The binder, an antibody Fv, covered a surface of helices, strands and loops on the protein component of ribonuclease P from Rhodobacterales, where basic side chains lay among nonpolar ones. All structures and outcomes described here were computed rather than measured, and the predicted effects on binding may be mistaken.

Target sequence: MFFTKESQPAADPQKNILARLSSRNQFIAVSKGHRAFCKGLIVQALPQHPINGKKIRVGFTCSKKVGNAVTRNRAKRRLREVARTILPISGFSGWDYVLIGRVQTTVGVSFAELKADLRQALLTIHTSTKI

Starting design: VH: EVKLVESGGGLVQPGGSLTLSCATSGFTISLFNMYWVRQTPEKRLEWVAYILSSGGDTYYSDAVKGRFTISRDNAKNTLFLQMSRLKSEDTAVYYCARQLLLGGSYWGQGTSVTVSS VL: DVVMTQTPLSLPVSLGDQASISCRSSQSVEDINGNTWLHWYLQKPGQSPKLLIYKVSNRASGVPDRFSGSGSGTDFTLKISRVEAEDLGVYFCSQEDEDLRITFGGGTKLEIK

Computed backbone of the complex, before any changes:
Amino acid sequence: MFFTKESQPAADPQKNILARLSSRNQFIAVSKGHRAFCKGLIVQALPQHPINGKKIRVGFTCSKKVGNAVTRNRAKRRLREVARTILPISGFSGWDYVLIGRVQTTVGVSFAELKADLRQALLTIHTSTKI
Amino acid sequence: EVKLVESGGGLVQPGGSLTLSCATSGFTISLFNMYWVRQTPEKRLEWVAYILSSGGDTYYSDAVKGRFTISRDNAKNTLFLQMSRLKSEDTAVYYCARQLLLGGSYWGQGTSVTVSS
Amino acid sequence: DVVMTQTPLSLPVSLGDQASISCRSSQSVEDINGNTWLHWYLQKPGQSPKLLIYKVSNRASGVPDRFSGSGSGTDFTLKISRVEAEDLGVYFCSQEDEDLRITFGGGTKLEIK
């Protein structure tokens, strides 16, 4: 009785929905899927194998063309924040995404613009795959 | 069904101007990156320009930069190529193309432009 | 820019023969994730180019399995296992770079001898 109403920590939908891609093989697999190219980022997307469940998984990459390590880390930080904001709402359960930083634009565009780009990319990808 | 229909080609003298149109149907043009590609009389294919779905940013090949302008009207589902200061080297069939997400492009039927004195 | 070189320029065949077309790039066209944006198009007489193979080896929708693509690095091949009359036309390879710019091979005309 004493602990009955406090057992809701797993009800955080963002923690339960969004997971990270971490292995090279996961990134390679997603790279073979759909690619949407936007001003501030590139989005790759692939449906997961049915065994992997219903989470959204997301990875982040920047080529060395984006800049030095400081610049690449800044780009990835902006991509992580935009993913955290947009994917729980607009991403599809059971899909893998990779967000790829672009030279100058990923760090240069406004955060609002970067969010709009991710929404645009998701709309393009998921509208195209329904047919 | 997806359709891309180019129009506005013709015979033009060097230094002249011409605007090509590409009427699209079966998809929402604002969701896709769009291209112009041309095929020369020697049958070589050359990328000309593209416009991004996001932000509307435009990019040009070196051969046409500063002379051609790609644009689109999303409400009319129409892509445009405004060509100015035309040269004989611009003689080609011009294709409108939509980028495909898995790779490659889907092309219209083309419109012929001849630049000749 | 990446230069794409196709050979042969003309490939006469008999119906039912195997055909093989080569495409060579001036530098690797592999992206950071090992994916290669190398495509093949067929332009039939009087038509625009149509996508045949995307990313080296993937057949576009409706493309028969007698068409296959292979290759890596700078060397790529399109094969037709048994040529049919509907396969005649000009074949182009192309590459997309990471900034969406496209370059094309010079074309290979497949024709009946």

Binder residues are marked HC (heavy chain) or LC (light chain), and unmarked residues belong to the target. Numbering is sequential along each chain. Each round was compared with the parent sequence, the best design up to that point.

In the starting model, HC CDR-H1 lay against the helix running through Q120 and T124, CDR-H2 covered F37 and K39, and CDR-H3 met the strand at H34 and R35. The LC loops reached S31 and K32 and placed acidic side chains against R35, K65 and R102.

Round 1 combined HC L52G and HC S53T in CDR-H2, and the modelled interface deteriorated. HC L52 had packed against F37 and K39, whereas HC S53 only grazed F37 and Q120. The variant could not be placed on the target with confidence, so its contacts were unknown. Glycine removes the leucine's nonpolar surface and loosens the backbone, which is a plausible cause, but the two swaps were not tested separately. Neither was kept.

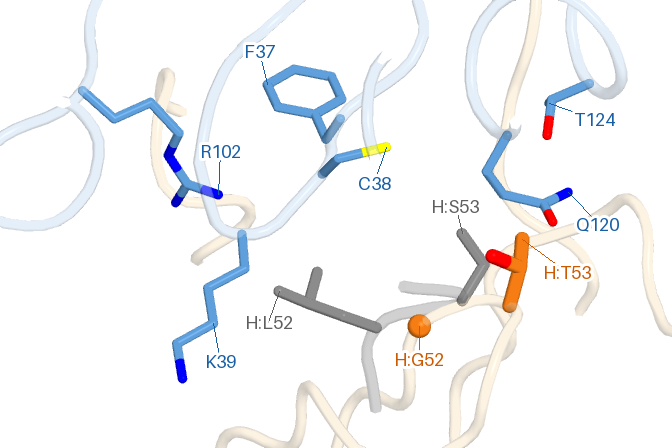
HC L52G and HC S53T are shown near F37, K39 and Q120, with old side chains in gray, new ones in orange and target residues in blue. Each close-up shows one of several predicted models, with close polar atoms joined by dashes; the discussion ignores those that don't recur across predictions.

In round 2, LC T36S made the modelled interaction much stronger. Neither the threonine nor the serine at this CDR-L1 position held a steady contact with the target, so the contacts did not explain the gain. Removing a methyl group from a branched side chain may have let the loop settle differently, since the neighbouring LC N35 and LC W37 both touched the target. The variant became the parent sequence.

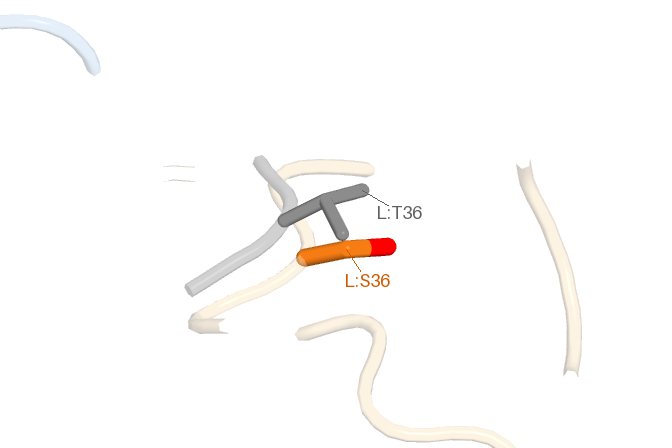
LC T36S is shown, with no target residue close enough to be drawn.

Round 3 introduced LC E96R in CDR-L3, and the modelled interface deteriorated sharply. The glutamate had formed a salt bridge with R35, and with arginine in its place no reliable pose emerged. The swap put a longer, positively charged side chain opposite a target arginine, probably turning attraction into repulsion. The parent sequence kept its glutamate.

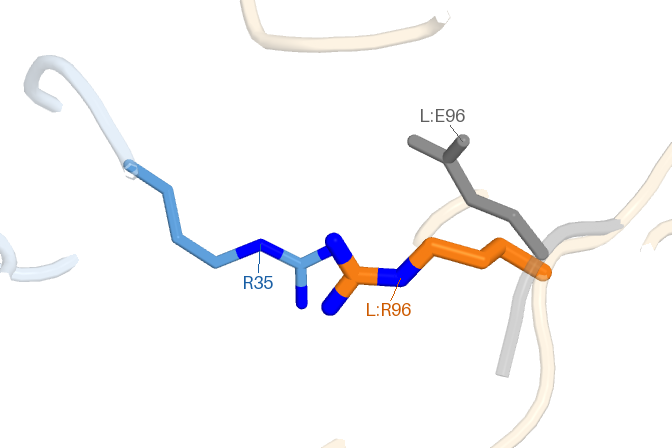
LC E96R is shown beside R35, with the variant laid onto the earlier design's pose.

With HC F32Y and LC W37Y in round 4, the modelled interface improved. In CDR-H1, HC F32 had packed against T124 and S128, and the tyrosine retained the contact with T124. At framework position LC 37, the smaller tyrosine lay against R35 as the tryptophan had, an arrangement that suits arginine because its flat guanidinium group can rest on an aromatic ring. Elsewhere, HC L100 and HC Y106 gained contact with I131 at the target's C terminus. The gain could not be assigned to either swap, and both were carried forward.

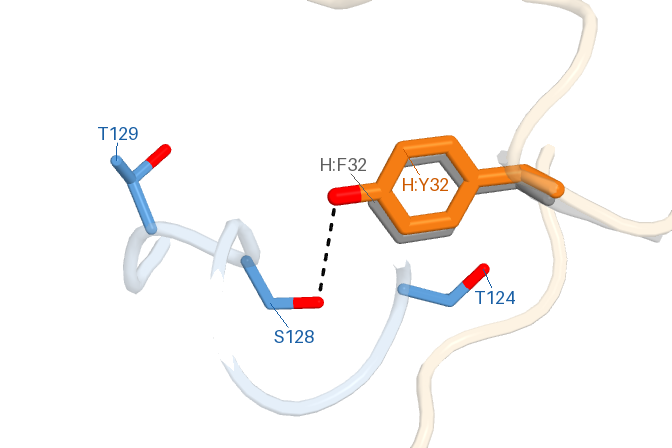
HC F32Y is shown with T124, S128 and T129.

Round 5 paired HC D57N with LC S61T, and the modelled interaction became weaker. HC D57 in CDR-H2 had both packed against K39 and formed a salt bridge with it. Asparagine, similar in shape but neutral, preserved only the packing. In the LC framework, S61 of the binder had brushed the target's I131, and the threonine made no steady contact. Losing the charge pair was a possible cause, although the LC swap may also have contributed. Both were discarded.

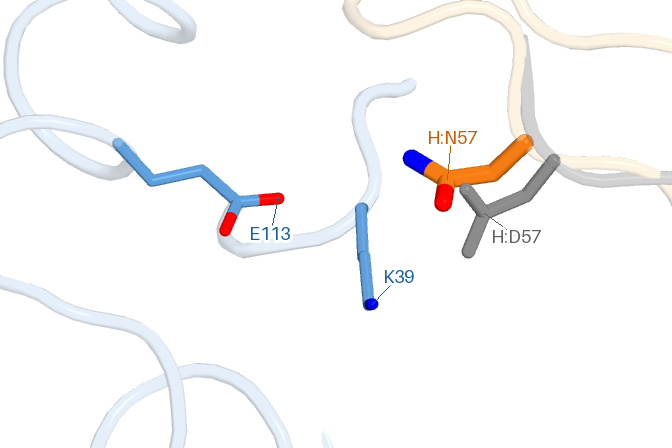
HC D57N is shown with K39 and E113.

In round 6, HC S54Y left the modelled interaction far weaker. The small CDR-H2 serine had fitted against C38 and Q120 and hydrogen-bonded to the backbone of K39. Tyrosine gave up that bond and lay along the helix at A116, D117 and Q120. HC S30 also lost its backbone hydrogen bond to Q120, HC Y32 left T124, and HC L100 left I131. These scattered losses suggested that the ring was too large for the site and displaced the heavy chain. Serine was retained.

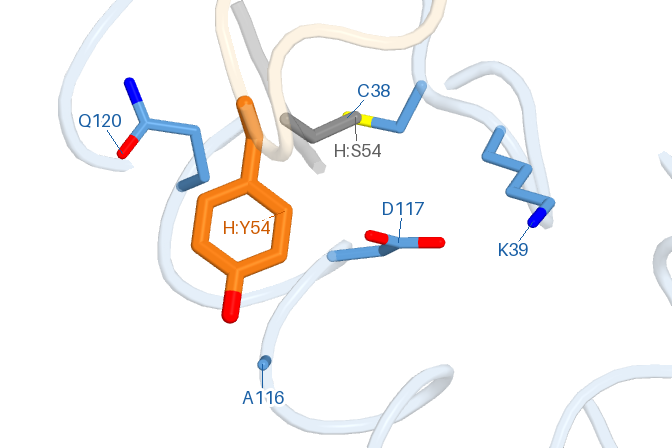
HC S54Y is shown among C38, K39, A116, D117 and Q120.

Round 7 tested LC K55T with LC L100V, and the modelled interface deteriorated markedly. LC K55 in CDR-L2 had donated a hydrogen bond to the backbone of S31, and LC L100 in CDR-L3 had packed against F37. The variant had no dependable pose. Both replacements were shorter and branched close to the backbone, so either might have fallen short of its partner. The parent sequence was unchanged.

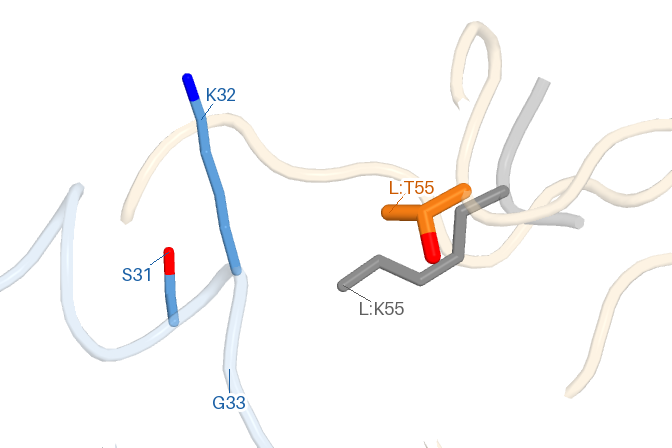
LC K55T is shown near S31, K32 and G33.

HC L100T and LC V29I followed in round 8, and the modelled interaction grew stronger. HC L100 in CDR-H3 had packed against I131, but the threonine had no steady contact, and HC Y106 lost its hold on I131 as well. Position LC 29 in CDR-L1 made no lasting contact as valine or as isoleucine, although nearby LC I32 gained a backbone hydrogen bond to R24. A small adjustment of CDR-L1 may have helped, but neither swap was isolated. Packing on I131 appeared dispensable, and both swaps entered the parent sequence.

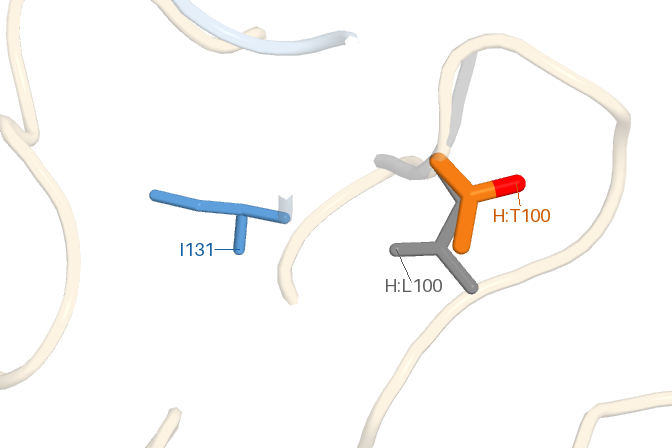
HC L100T is shown with I131.

Round 9 applied LC E96R to this newer parent sequence, and the modelled interaction became much weaker. Here the glutamate only lightly touched R35, yet the arginine variant again lacked a trustworthy pose. A broken salt bridge therefore seemed an incomplete explanation. Added positive charge or bulk beside R35 fitted both this result and that of round 3. The swap was rejected.

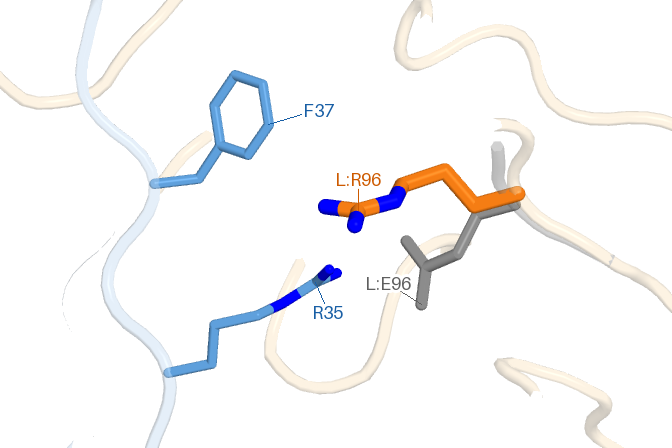
LC E96R is shown near R35 and F37, with the variant laid onto the earlier design's pose.

Round 10 combined HC S30Y with LC K55W, and the modelled interface deteriorated substantially. The tyrosine in CDR-H1 kept the hydrogen bond to Q120, which was made through the backbone. The tryptophan packed against S31 and K32 but gave up the lysine's bond to the S31 backbone. LC N35 and LC Y37 gained hydrogen bonds to K32 and R35, respectively, while HC N33 lost its bond to the F37 backbone and HC L52 lost its packing on that residue. The added bulk may have tilted the Fv away from F37, at a cost the new LC contacts did not repay. Neither swap was adopted.

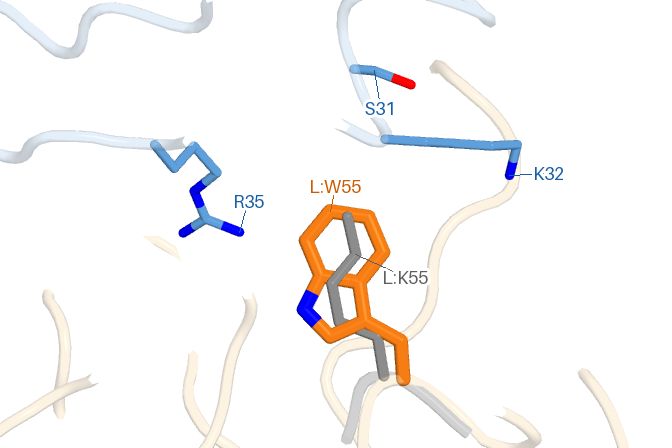
LC K55W is shown with S31, K32 and R35.

In round 11, LC N33F improved the modelled interface. The CDR-L1 asparagine had packed only against S31. Phenylalanine kept that contact and reached F27 on the same helix, along with Q44, T61 and I100 on the strands. The ring appeared to fill a partly hydrophobic recess between helix and sheet, burying surface that the short polar side chain had left uncovered. This variant became the parent sequence.

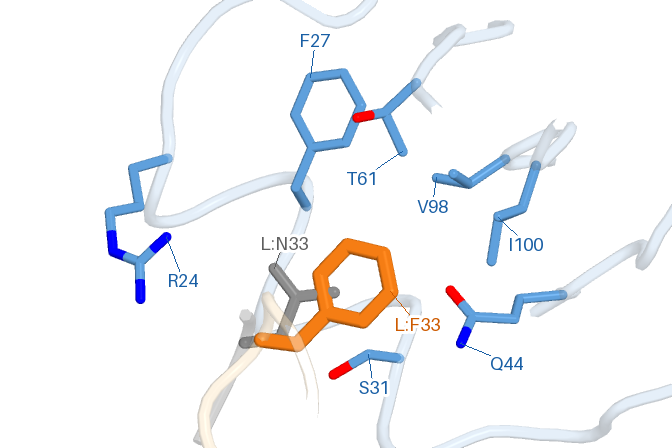
LC N33F is shown among F27, S31, Q44, T61 and I100.

Round 12 made the swap LC E30R, which left the modelled interaction about as strong as before. The CDR-L1 glutamate had hydrogen-bonded to K64 through its backbone, and the arginine made no steady contact. Unlike LC E96, this glutamate had no salt bridge in the models, which may explain why reversing its charge was tolerated. The swap was not carried forward.

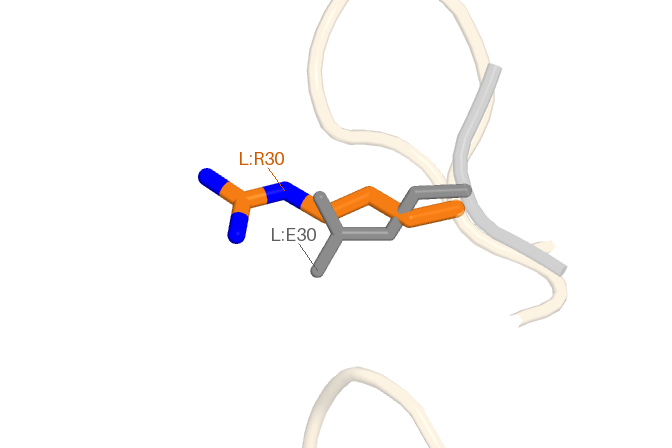
LC E30R is shown, with no target residue near enough to appear.

With HC S54P and HC D57N in round 13, the modelled interface was essentially unchanged. In this parent sequence, HC S54 hydrogen-bonded to D117 and packed against Q120, and proline kept only the packing. HC N57 again lay against K39 without a salt bridge. Taken with round 6, this suggested that compact size mattered more than a hydroxyl at HC 54. It also cautioned against blaming round 5 on the lost salt bridge alone, although proline might have offset that loss here. The parent sequence was retained.

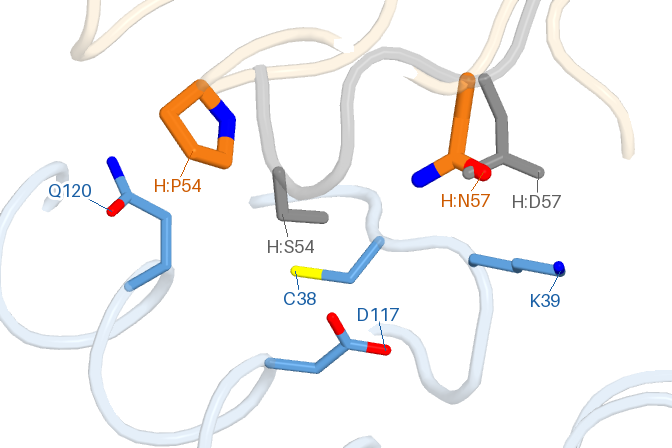
HC S54P and HC D57N are shown with C38, K39, D117 and Q120.

In round 14, the reversion HC Y32F made little difference to the modelled interaction. The tyrosine had by then formed a hydrogen bond with S128. Phenylalanine, lacking the hydroxyl, only skimmed T124 and S128, and HC L101 lost its contact with I125. The hydroxyl thus seemed to add little, hinting that LC W37Y mattered more in round 4, though the background had since changed. Tyrosine stayed in place.

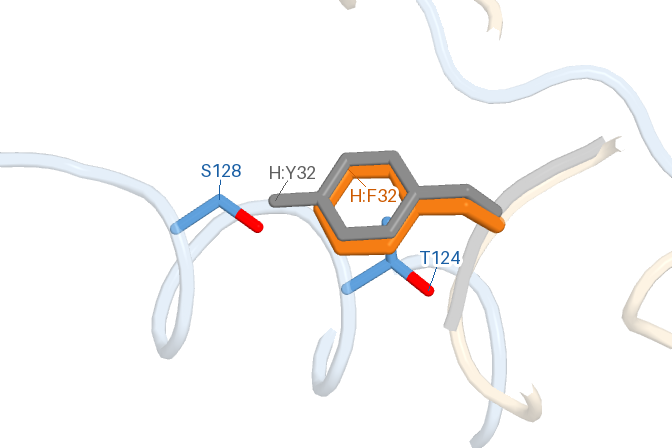
HC Y32F is shown with T124 and S128.

Round 15 introduced HC L101W in CDR-H3, and the modelled interface deteriorated severely. The leucine had nestled among H34, T124, I125 and S128 while forming a backbone-to-backbone hydrogen bond with R35. Tryptophan retained only the contact with H34. The hydrogen bonds from HC Y32 to S128 and from HC N33 to the F37 backbone also disappeared, as did the packing of HC L102 on G33. The indole was probably too large for the space between strand and helix and pushed the surrounding loops away. The swap was discarded.

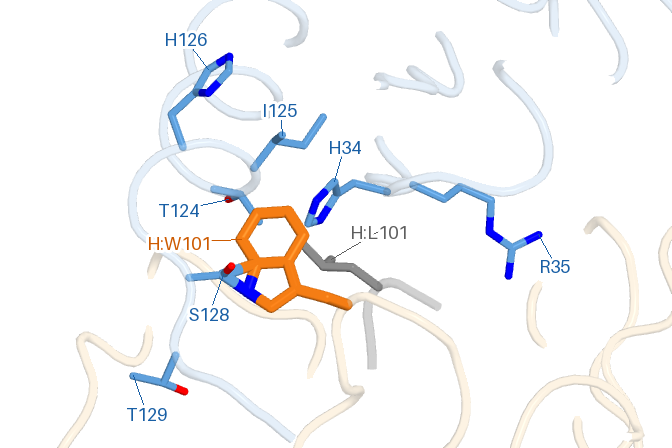
HC L101W is shown among H34, R35, T124, I125 and S128.

The best design overall was the one from round 11, carrying HC F32Y and L100T together with LC V29I, N33F, T36S and W37Y. Its interface was predicted with confidence, and its modelled interaction was much stronger than that of the starting design.

Final design: VH: EVKLVESGGGLVQPGGSLTLSCATSGFTISLYNMYWVRQTPEKRLEWVAYILSSGGDTYYSDAVKGRFTISRDNAKNTLFLQMSRLKSEDTAVYYCARQTLLGGSYWGQGTSVTVSS VL: DVVMTQTPLSLPVSLGDQASISCRSSQSIEDIFGNSYLHWYLQKPGQSPKLLIYKVSNRASGVPDRFSGSGSGTDFTLKISRVEAEDLGVYFCSQEDEDLRITFGGGTKLEIK

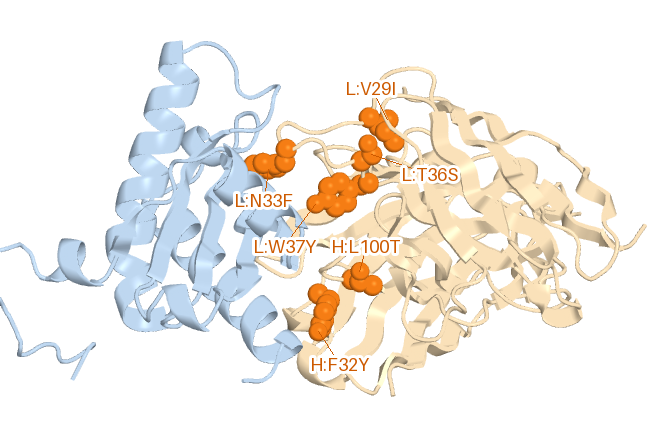
The whole final complex is shown with the target in pale blue, the binder in pale orange and side chains that differ from the start as orange spheres.

The predictions favored a binder that followed the strand from H34 to F37 closely and filled the spaces beside it with side chains of matching size. These were leucine at HC 101, between H34 and the T124 helix, and phenylalanine at LC 33, against F27 and I100. Away from direct contact, serine was strongly preferred to threonine at LC 36. The best model also covered F37 with leucines at HC 52 and LC 100, bonded to its backbone through HC N33, and reached the S31 backbone with LC K55. Variants that altered those leucines or the lysine fared poorly, though always with a second swap present.

Around the basic residues, the models favored glutamate at LC 96 and accommodated an aromatic ring at LC 37, both facing R35. Aspartates at HC 57 and LC 99 paired with K39 and R102, although the first was not always needed and the second went untested. HC 54 suited a compact residue, and HC 32 accepted phenylalanine or tyrosine. The changes the predictions argued against most clearly were arginine opposite R35 and large aromatic side chains at HC 54 or HC 101, where added bulk cost contacts well beyond the swapped residue.